# Minibinder mutations against 2-C-methyl-D-erythritol 4-phosphate cytidylyltransferase

The target is 2-C-methyl-D-erythritol 4-phosphate cytidylyltransferase from Cyanophyceae.

Target sequence: MHVLIPAAGSGRRMEAGKNKLLIDLEGESLIYWTLKSVFSASLVSWVGIIGQPNDKKKLLNSVKKFSNEIEWINGGNTRQESVFNGLNSLPSNAEKVLIHDGARCLINPDLINKCALELEENDAVILATKVTDTIKIVDNEGYIQQTPNRQNLWAAQTPQGFLVKKLREAHEMAIEKNWKVTDDASLFEMLNWQVRIIEGNSSNIKITSPLDLQIAKLFLKDY

Starting binder: DPTLSDAELDALDSRIRAAIAQLRRRGDTEPVSVIFEGEESTLTITVSLEGKLSDVSTRENPAR

Co-folded model of the target and the binder:
Amino acid sequence: MHVLIPAAGSGRRMEAGKNKLLIDLEGESLIYWTLKSVFSASLVSWVGIIGQPNDKKKLLNSVKKFSNEIEWINGGNTRQESVFNGLNSLPSNAEKVLIHDGARCLINPDLINKCALELEENDAVILATKVTDTIKIVDNEGYIQQTPNRQNLWAAQTPQGFLVKKLREAHEMAIEKNWKVTDDASLFEMLNWQVRIIEGNSSNIKITSPLDLQIAKLFLKDY
Amino acid sequence: DPTLSDAELDALDSRIRAAIAQLRRRGDTEPVSVIFEGEESTLTITVSLEGKLSDVSTRENPAR
């Protein structure tokens, strides 16, 4: 299984102007813990990091233990462009790919393998968790418009897995139609292509705030 | 953005360790939830007898 890791994020909530994936977490970089989990998944055979050229030396140095097993890919101006660059850098024999956020350092390796296996029967898969809070749809003036039925609401996570040929076609269509998306599954949805859900877990958080980092430190302790 | 203070982190760590110790004393194989009410945030964390954490949730507390 081939894995692409978008790593070009700004980290605005953590600290302006610094890649949050370089933040110290229990003596290693945030991205180090992500790679540790990814390489612990038995079905993973290839890993690419997609980052900004000025981050390359710092990111690779922070994960020096893995650096001989990682492909570096120069990112674009957006996550969407960075993923497309990654797709075009895959080995020609790659048929399936997982896209995994570099800021999700608590991903369970068993769930990575489960996503990989699901692609044997489905063209696309994502991890997601059931929404537990009541969700309100709010207009631009701050008034509540609707309360969706919570039973059908899921919060998307990564990994997100795809057939490489289909995901590349979806990105090419997005360029042609000028579609802007926040995740890769949205491109499949816009093409009316099916995406399967695998239930993830609430510990698979995306580190976006100081509180998230505090939670990650707890999860990394030996109890 | 809300955070936990150093004192709150120490208290939460102690709550987690106490919950794990209780599970180990009883030999309980079912994980238990630890609810921690901080000043700005409430956290719920599931702990196991093996010392594994899982199932985290957070919410911001109402302003006073």
């Amino acid at each position: 299984m081939h894995v692409l890791i978008p790593a070009a994020g700004s980290g605005r909530r953590m600290e302006a102007g610094k890649n949050k994936l370089l933040i110290d977490l229990e003596g290693e970089s945030l991205i180090y813990w992500t790679l540790k989990s990814v390489f612990s998944a038995s079905l993973v055979s290839w890993v690419g990091i997609i980052g900004q050229p000025n981050d390359k030396k710092k990111l690779l140095n922070s994960v020096k233990k893995f650096s001989n097993e990682i492909e570096w890919i120069n990112g674009g101006n957006t996550r969407q462009e960075s993923v497309f660059n990654g797709l075009n850098s895959l080995p020609s024999n790659a048929e399936k790919v997982l896209i995994h956020d570099g800021a999700r350092c608590l991903i369970n390796p068993d769930l990575i393998n489960k996503c990989a296996l699901e692609l044997e029967e489905n063209d696309a898969v994502i991890l997601a968790t059931k929404v537990t809070d009541t969700i309100k749809i709010v207009d631009n003036e701050g008034y509540i418009q609707q309360t969706p039925n919570r039973q059908n609401l899921w919060a998307a996570q990564t990994p997100q897995g795809f057939l490489v040929k289909k995901l590349r076609e979806a990105h090419e269509m997005a360029i042609e139609k000028n579609w802007k998306v926040t995740d890769d599954a949205s491109l499949f949805e816009m093409l009316n292509w099916q995406v399967r859900i695998i239930e993830g877990n609430s510990s698979n958080i995306k580190i976006t705030s100081p509180l998230d980092l505090q939670i990650a430190k707890l999860f990394l302790k030996d109890y | 953005d809300p955070t936990l203070s150093d004192a709150e982190l120490d208290a939460l760590d102690s709550r987690i360790r106490a919950a794990i110790a209780q599970l180990r004393r009883r030999g309980d194989t079912e994980p238990v939830s630890v609810i921690f009410e901080g000043e700005e945030s409430t956290l719920t964390i599931t702990v196991s007898l093996e010392g594994k954490l899982s199932d985290v949730s957070t919410r911001e507390n109402p302003a006073r």

All structures and binding effects described here are computed predictions, not laboratory measurements.

## The binder's helix and third strand

Does G51→V compromise the starting binder's recognition of the target?

Result: Yes, predicted recognition is severely compromised. Binder G51, in the third strand, only grazes target Y223, and with valine there the complex has no reliable placement. The site may lack room for a side chain or need glycine's backbone flexibility.

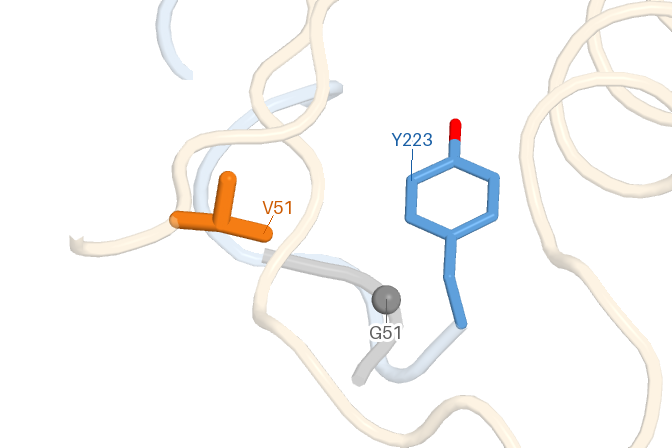
G51→V laid onto the earlier pose near target Y223, with the old side chain gray, the new one orange and the target blue. Dashes in these pictures mark polar contacts in a single prediction; some don't hold up in repeat predictions, and the text doesn't count them.

Is the D13→I/I16→M design a stronger binder than the parent sequence, the best design so far?

Result: No, it is predicted to be much weaker. In the binder's helix, D13 forms a salt bridge with target K221 and a hydrogen bond to target Y223, against which binder I16 rests. The variant finds no convincing pose. Isoleucine cannot make those polar bonds, but either mutation could be responsible.

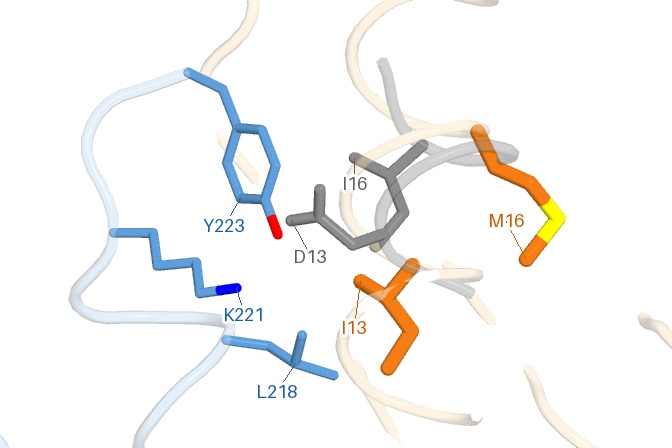
D13→I/I16→M laid onto the parent's pose, with target L218, K221 and Y223.

Is L9→I/I16→A a favourable change for binding?

Result: No, it is computed to be highly unfavourable. Binder helix residues L9 and I16 lie against target Q214 and Y223 respectively, and the mutated binder cannot be placed with confidence. Reshaping one side chain and shortening the other may loosen the helix's fit.

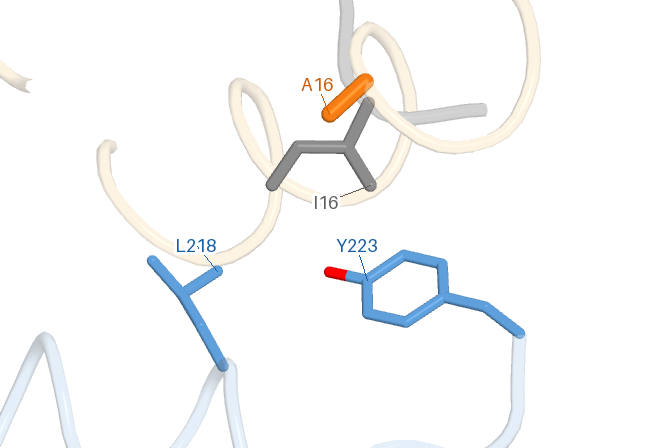
I16→A laid onto the parent's pose, with target L218 and Y223.

Does Q22→D compromise recognition of the target?

Result: No, predicted recognition improves. Neither glutamine nor aspartate at this helix position touches the target consistently, so the contacts do not explain the gain. Q22→D joins the parent sequence.

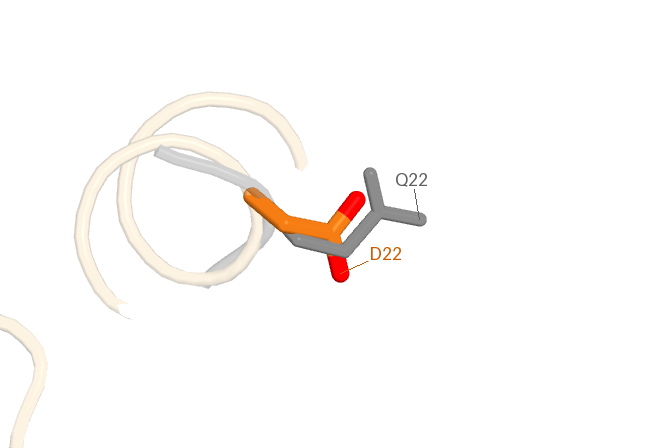
Q22→D, with no target residue near enough to draw.

Does the D13→S/E50→K design bind more strongly than the parent sequence?

Result: No, modelled binding is far weaker. Binder D13 bonds with target K221 and Y223, while binder E50, in a loop, just brushes Y223. No dependable pose emerges afterwards, and this design cannot separate the shortened side chain from the reversed charge.

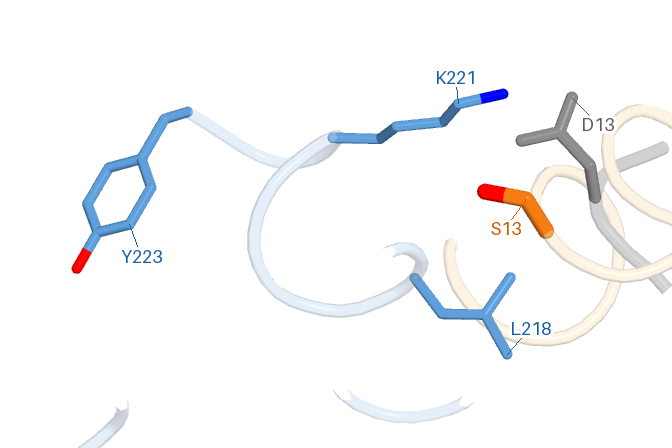
D13→S beside target L218, K221 and Y223.

## The binder's second strand and helix

Would L43→Y be favourable for binding?

Result: No, the prediction is strongly unfavourable. Binder L43, in the second strand, sits against target I215, whereas tyrosine meets target L211. Binder D55 gains a backbone hydrogen bond to target S202, but binder V56 and T58 lose their respective contacts with target S203 and L211. The bulkier ring seems to shift how the sheet sits.

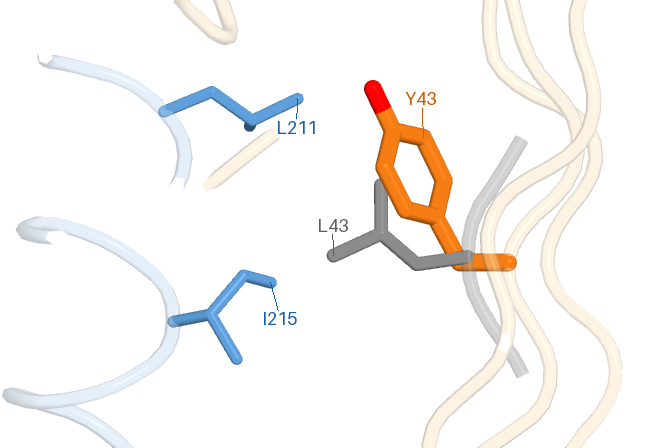
L43→Y beside target L211 and I215.

Does D13→S alone compromise recognition?

Result: Yes, predicted recognition falls sharply. The salt bridge to target K221 and hydrogen bond to Y223 disappear, and serine only skims those residues and L218. Binder L9 gains contact with target L218 without making up the loss. Serine is probably too short, which could also account for the D13→S/E50→K outcome.

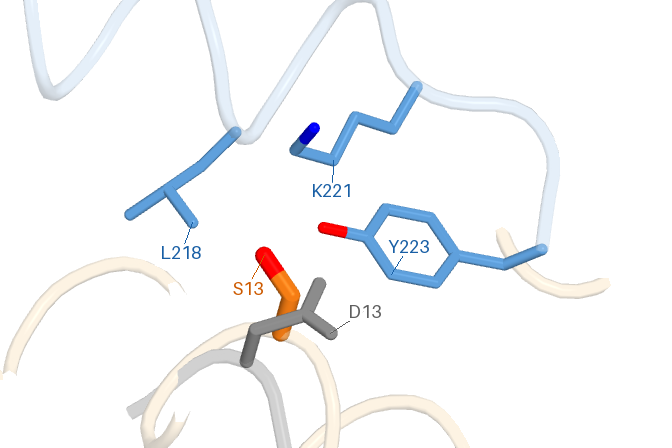
D13→S with target L218, K221 and Y223.

Is the L12→A/S41→V design a stronger binder than the parent sequence?

Result: Yes, it is predicted to be stronger. In the binder's second strand, V41 nestles against target L211, which serine hardly reaches, while A12 in the helix gives up most of leucine's contact with target L218. Binder L9 now meets L218, and binder R17 hydrogen-bonds to the backbone of target D222. Binder D13 trades its salt bridge with target K221 for simple packing, and binder T3 leaves target P210.

Matching nonpolar valine with leucine plausibly helps, and alanine may let the helix resettle, but neither mutation is tested alone. Both join Q22→D in the parent sequence.

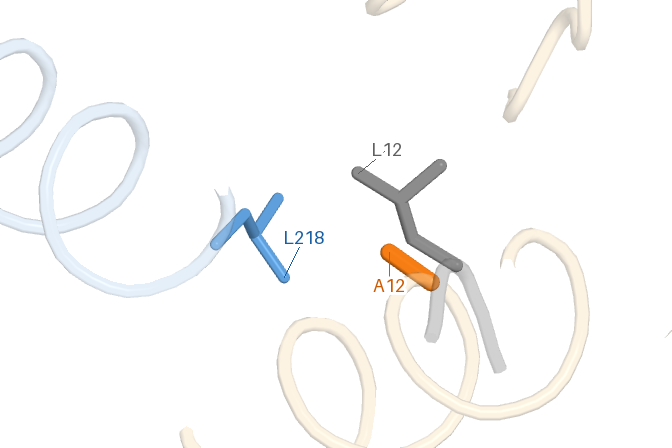
L12→A beside target L218.

## A binder loop and the positions around the target's C-terminal end

Is T29→S a favourable change?

Result: It is predicted to be neutral. Neither residue at this binder loop position keeps a stable contact with the target. The parent sequence retains T29.

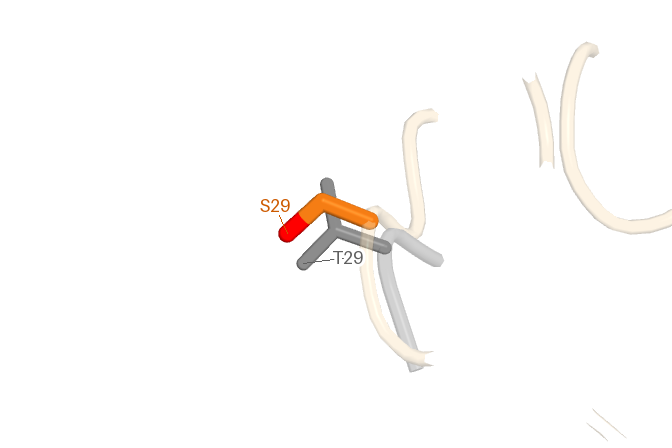
T29→S, with no target residue within drawing range.

Does D13→L compromise recognition of the target?

Result: No, predicted recognition is essentially unaffected. Aspartate lies against target K221 and hydrogen-bonds to Y223, whereas leucine packs against both. Nonpolar contact with the lysine's carbon chain and the tyrosine ring may offset the lost bond. The parent sequence keeps D13.

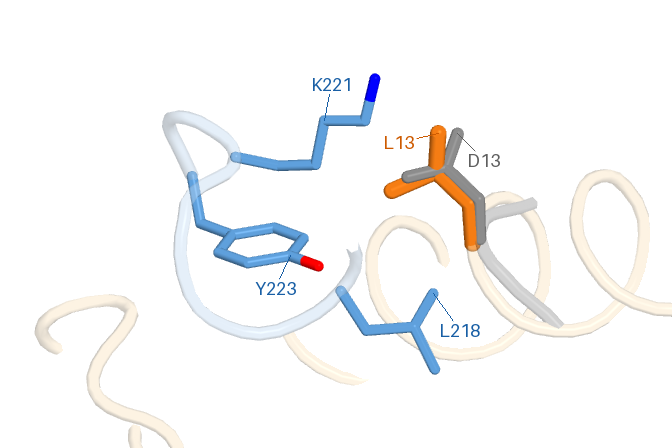
D13→L beside target L218, K221 and Y223.

Is the R17→E/R24→K design a stronger binder than the parent sequence?

Result: No, it is expected to be weaker. Binder helix residues R17 and R24 hydrogen-bond to the backbones of target D222 and Y223 respectively. E17 loses its bond but still touches Y223, and both it and binder D13 form salt bridges with target K221. K24 makes no lasting contact. The salt bridges apparently cannot replace the backbone bonds, though each mutation's share is unknown.

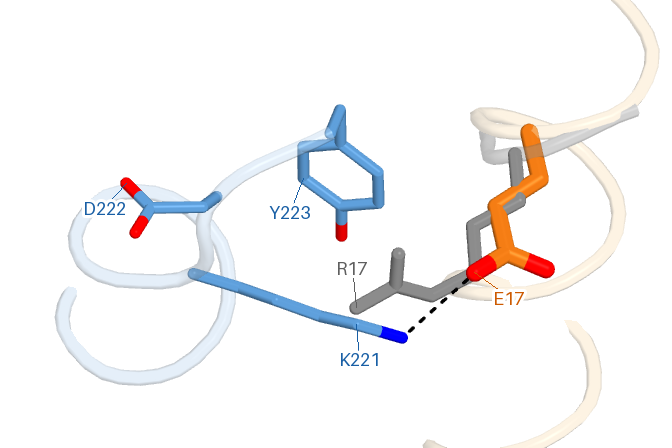
R17→E beside target K221, D222 and Y223.

Is R24→H favourable for binding?

Result: No, it is predicted to be very unfavourable. Binder R24 donates a hydrogen bond to the backbone of target Y223, and with histidine the binder's placement becomes uncertain. Arginine's reach and guanidinium group probably matter, since lysine also fails to hold this contact.

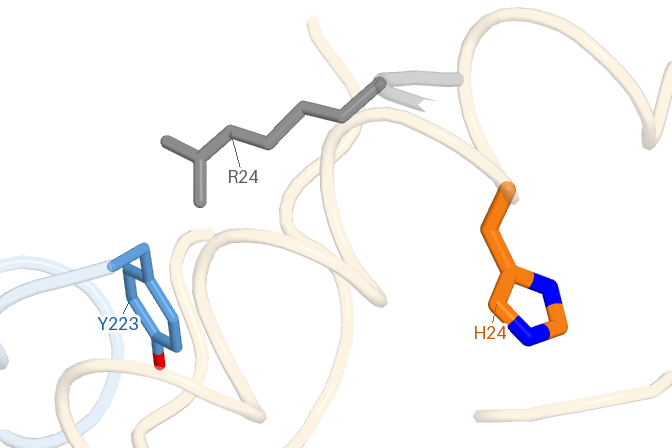
R24→H laid onto the parent's pose, with target Y223.

Does L9→Y/D13→E compromise recognition?

Result: Yes, modelled recognition suffers greatly. Binder L9 fits against target Q214 and L218, and binder D13 engages target K221 and Y223. The variant has no trustworthy pose. Tyrosine may crowd the space that leucine fills, although its effect is not isolated.

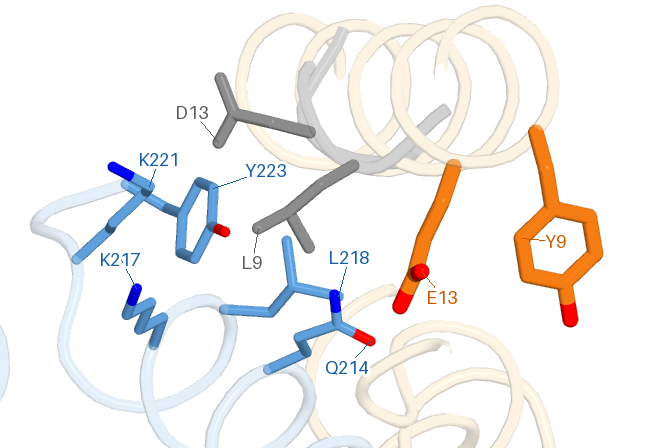
L9→Y/D13→E laid onto the parent's pose, with target Q214, K217, L218, K221 and Y223.

Does the D13→E/G51→I design bind more strongly than the parent sequence?

Result: No, predicted binding is much weaker. Binder D13 hydrogen-bonds to target Y223, which binder G51 lightly touches, and no reliable complex is found once both change. The earlier valine result makes isoleucine at position 51 the likelier cause.

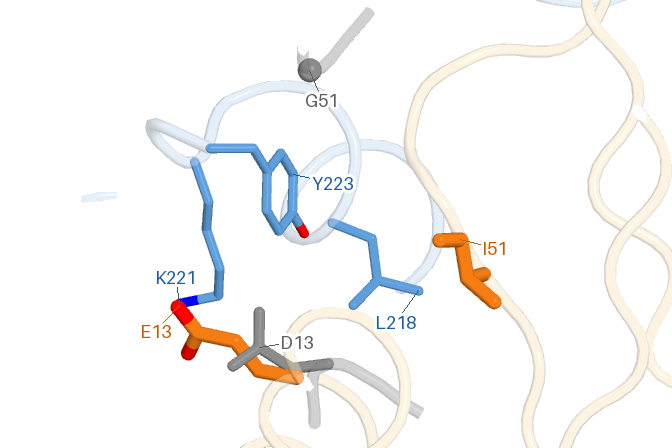
D13→E/G51→I laid onto the parent's pose, with target L218, K221 and Y223.

Would D13→E/R17→S be a favourable change?

Result: The prediction is neutral, neither favourable nor harmful. Binder E13 gains a salt bridge with target K221 but loses the hydrogen bond to Y223. Binder S17 lacks arginine's bond to target D222 and scarcely reaches Y223. Gains and losses may cancel, and the parent sequence stays unchanged. Tolerance of E13 here suggests that Y9 and I51 drive the losses in their designs.

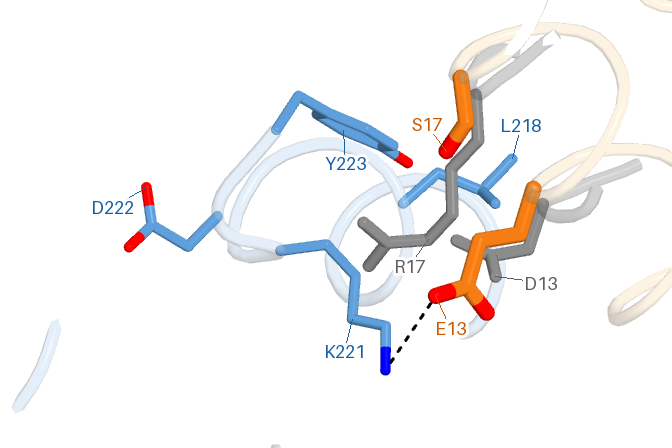
D13→E/R17→S beside target L218, K221, D222 and Y223.

Does G51→A compromise recognition of the target?

Result: Yes, predicted recognition is badly compromised. Binder G51 makes only glancing contact with target Y223, yet adding a methyl group leaves no well-defined pose. As with valine and isoleucine, tight space or a backbone shape suited to glycine is a likely reason. G51 stays.

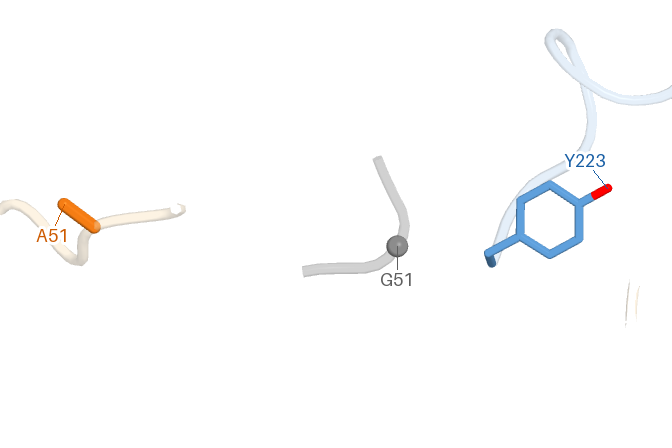
G51→A laid onto the parent's pose, with target Y223.

## The whole interface

The best design carries L12→A/Q22→D/S41→V. It is predicted to bind far better than the starting binder, with a confidently modelled interface.

Final binder: DPTLSDAELDAADSRIRAAIADLRRRGDTEPVSVIFEGEEVTLTITVSLEGKLSDVSTRENPAR

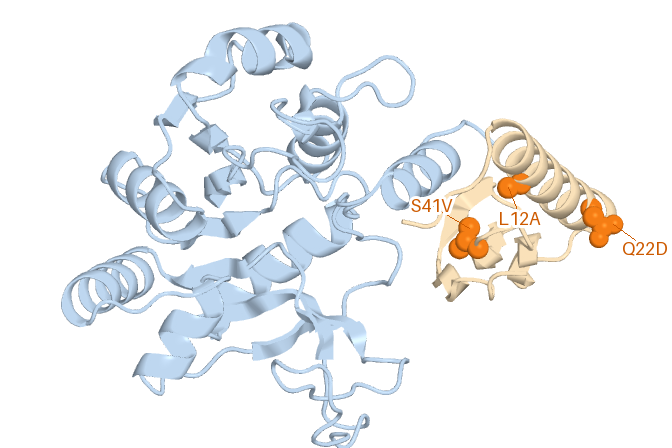
The final complex, with the target pale blue, the binder pale orange and side chains that differ from the start as orange spheres.

The predictions favour an aliphatic sheet surface against the target's nonpolar helical residues. Binder V41 and T58 meet target L211, binder L43 meets I215, and binder I45 meets F219. Binder L53 covers target L218, F219 and Y223, while binder V56 touches target S203, I215 and F219 and makes a backbone hydrogen bond to S202. The backbone of binder L4 also bonds to target Q214.

On the binder's helix, the favoured design places L9 against target Q214 and L218, and I16 and I20 around target Y223. Position 24 appears to need arginine to reach the target's backbone. Position 13 seems to need reach towards target K221 more than charge: aspartate and leucine both serve, as does glutamate when serine replaces R17. D22 is favoured for reasons the contacts do not show.

The predictions argue against replacing binder G51, and against serine at 13, histidine at 24 or tyrosine at 43. Changes to binder L9 and I16 also warrant caution, though that evidence comes only from paired mutations.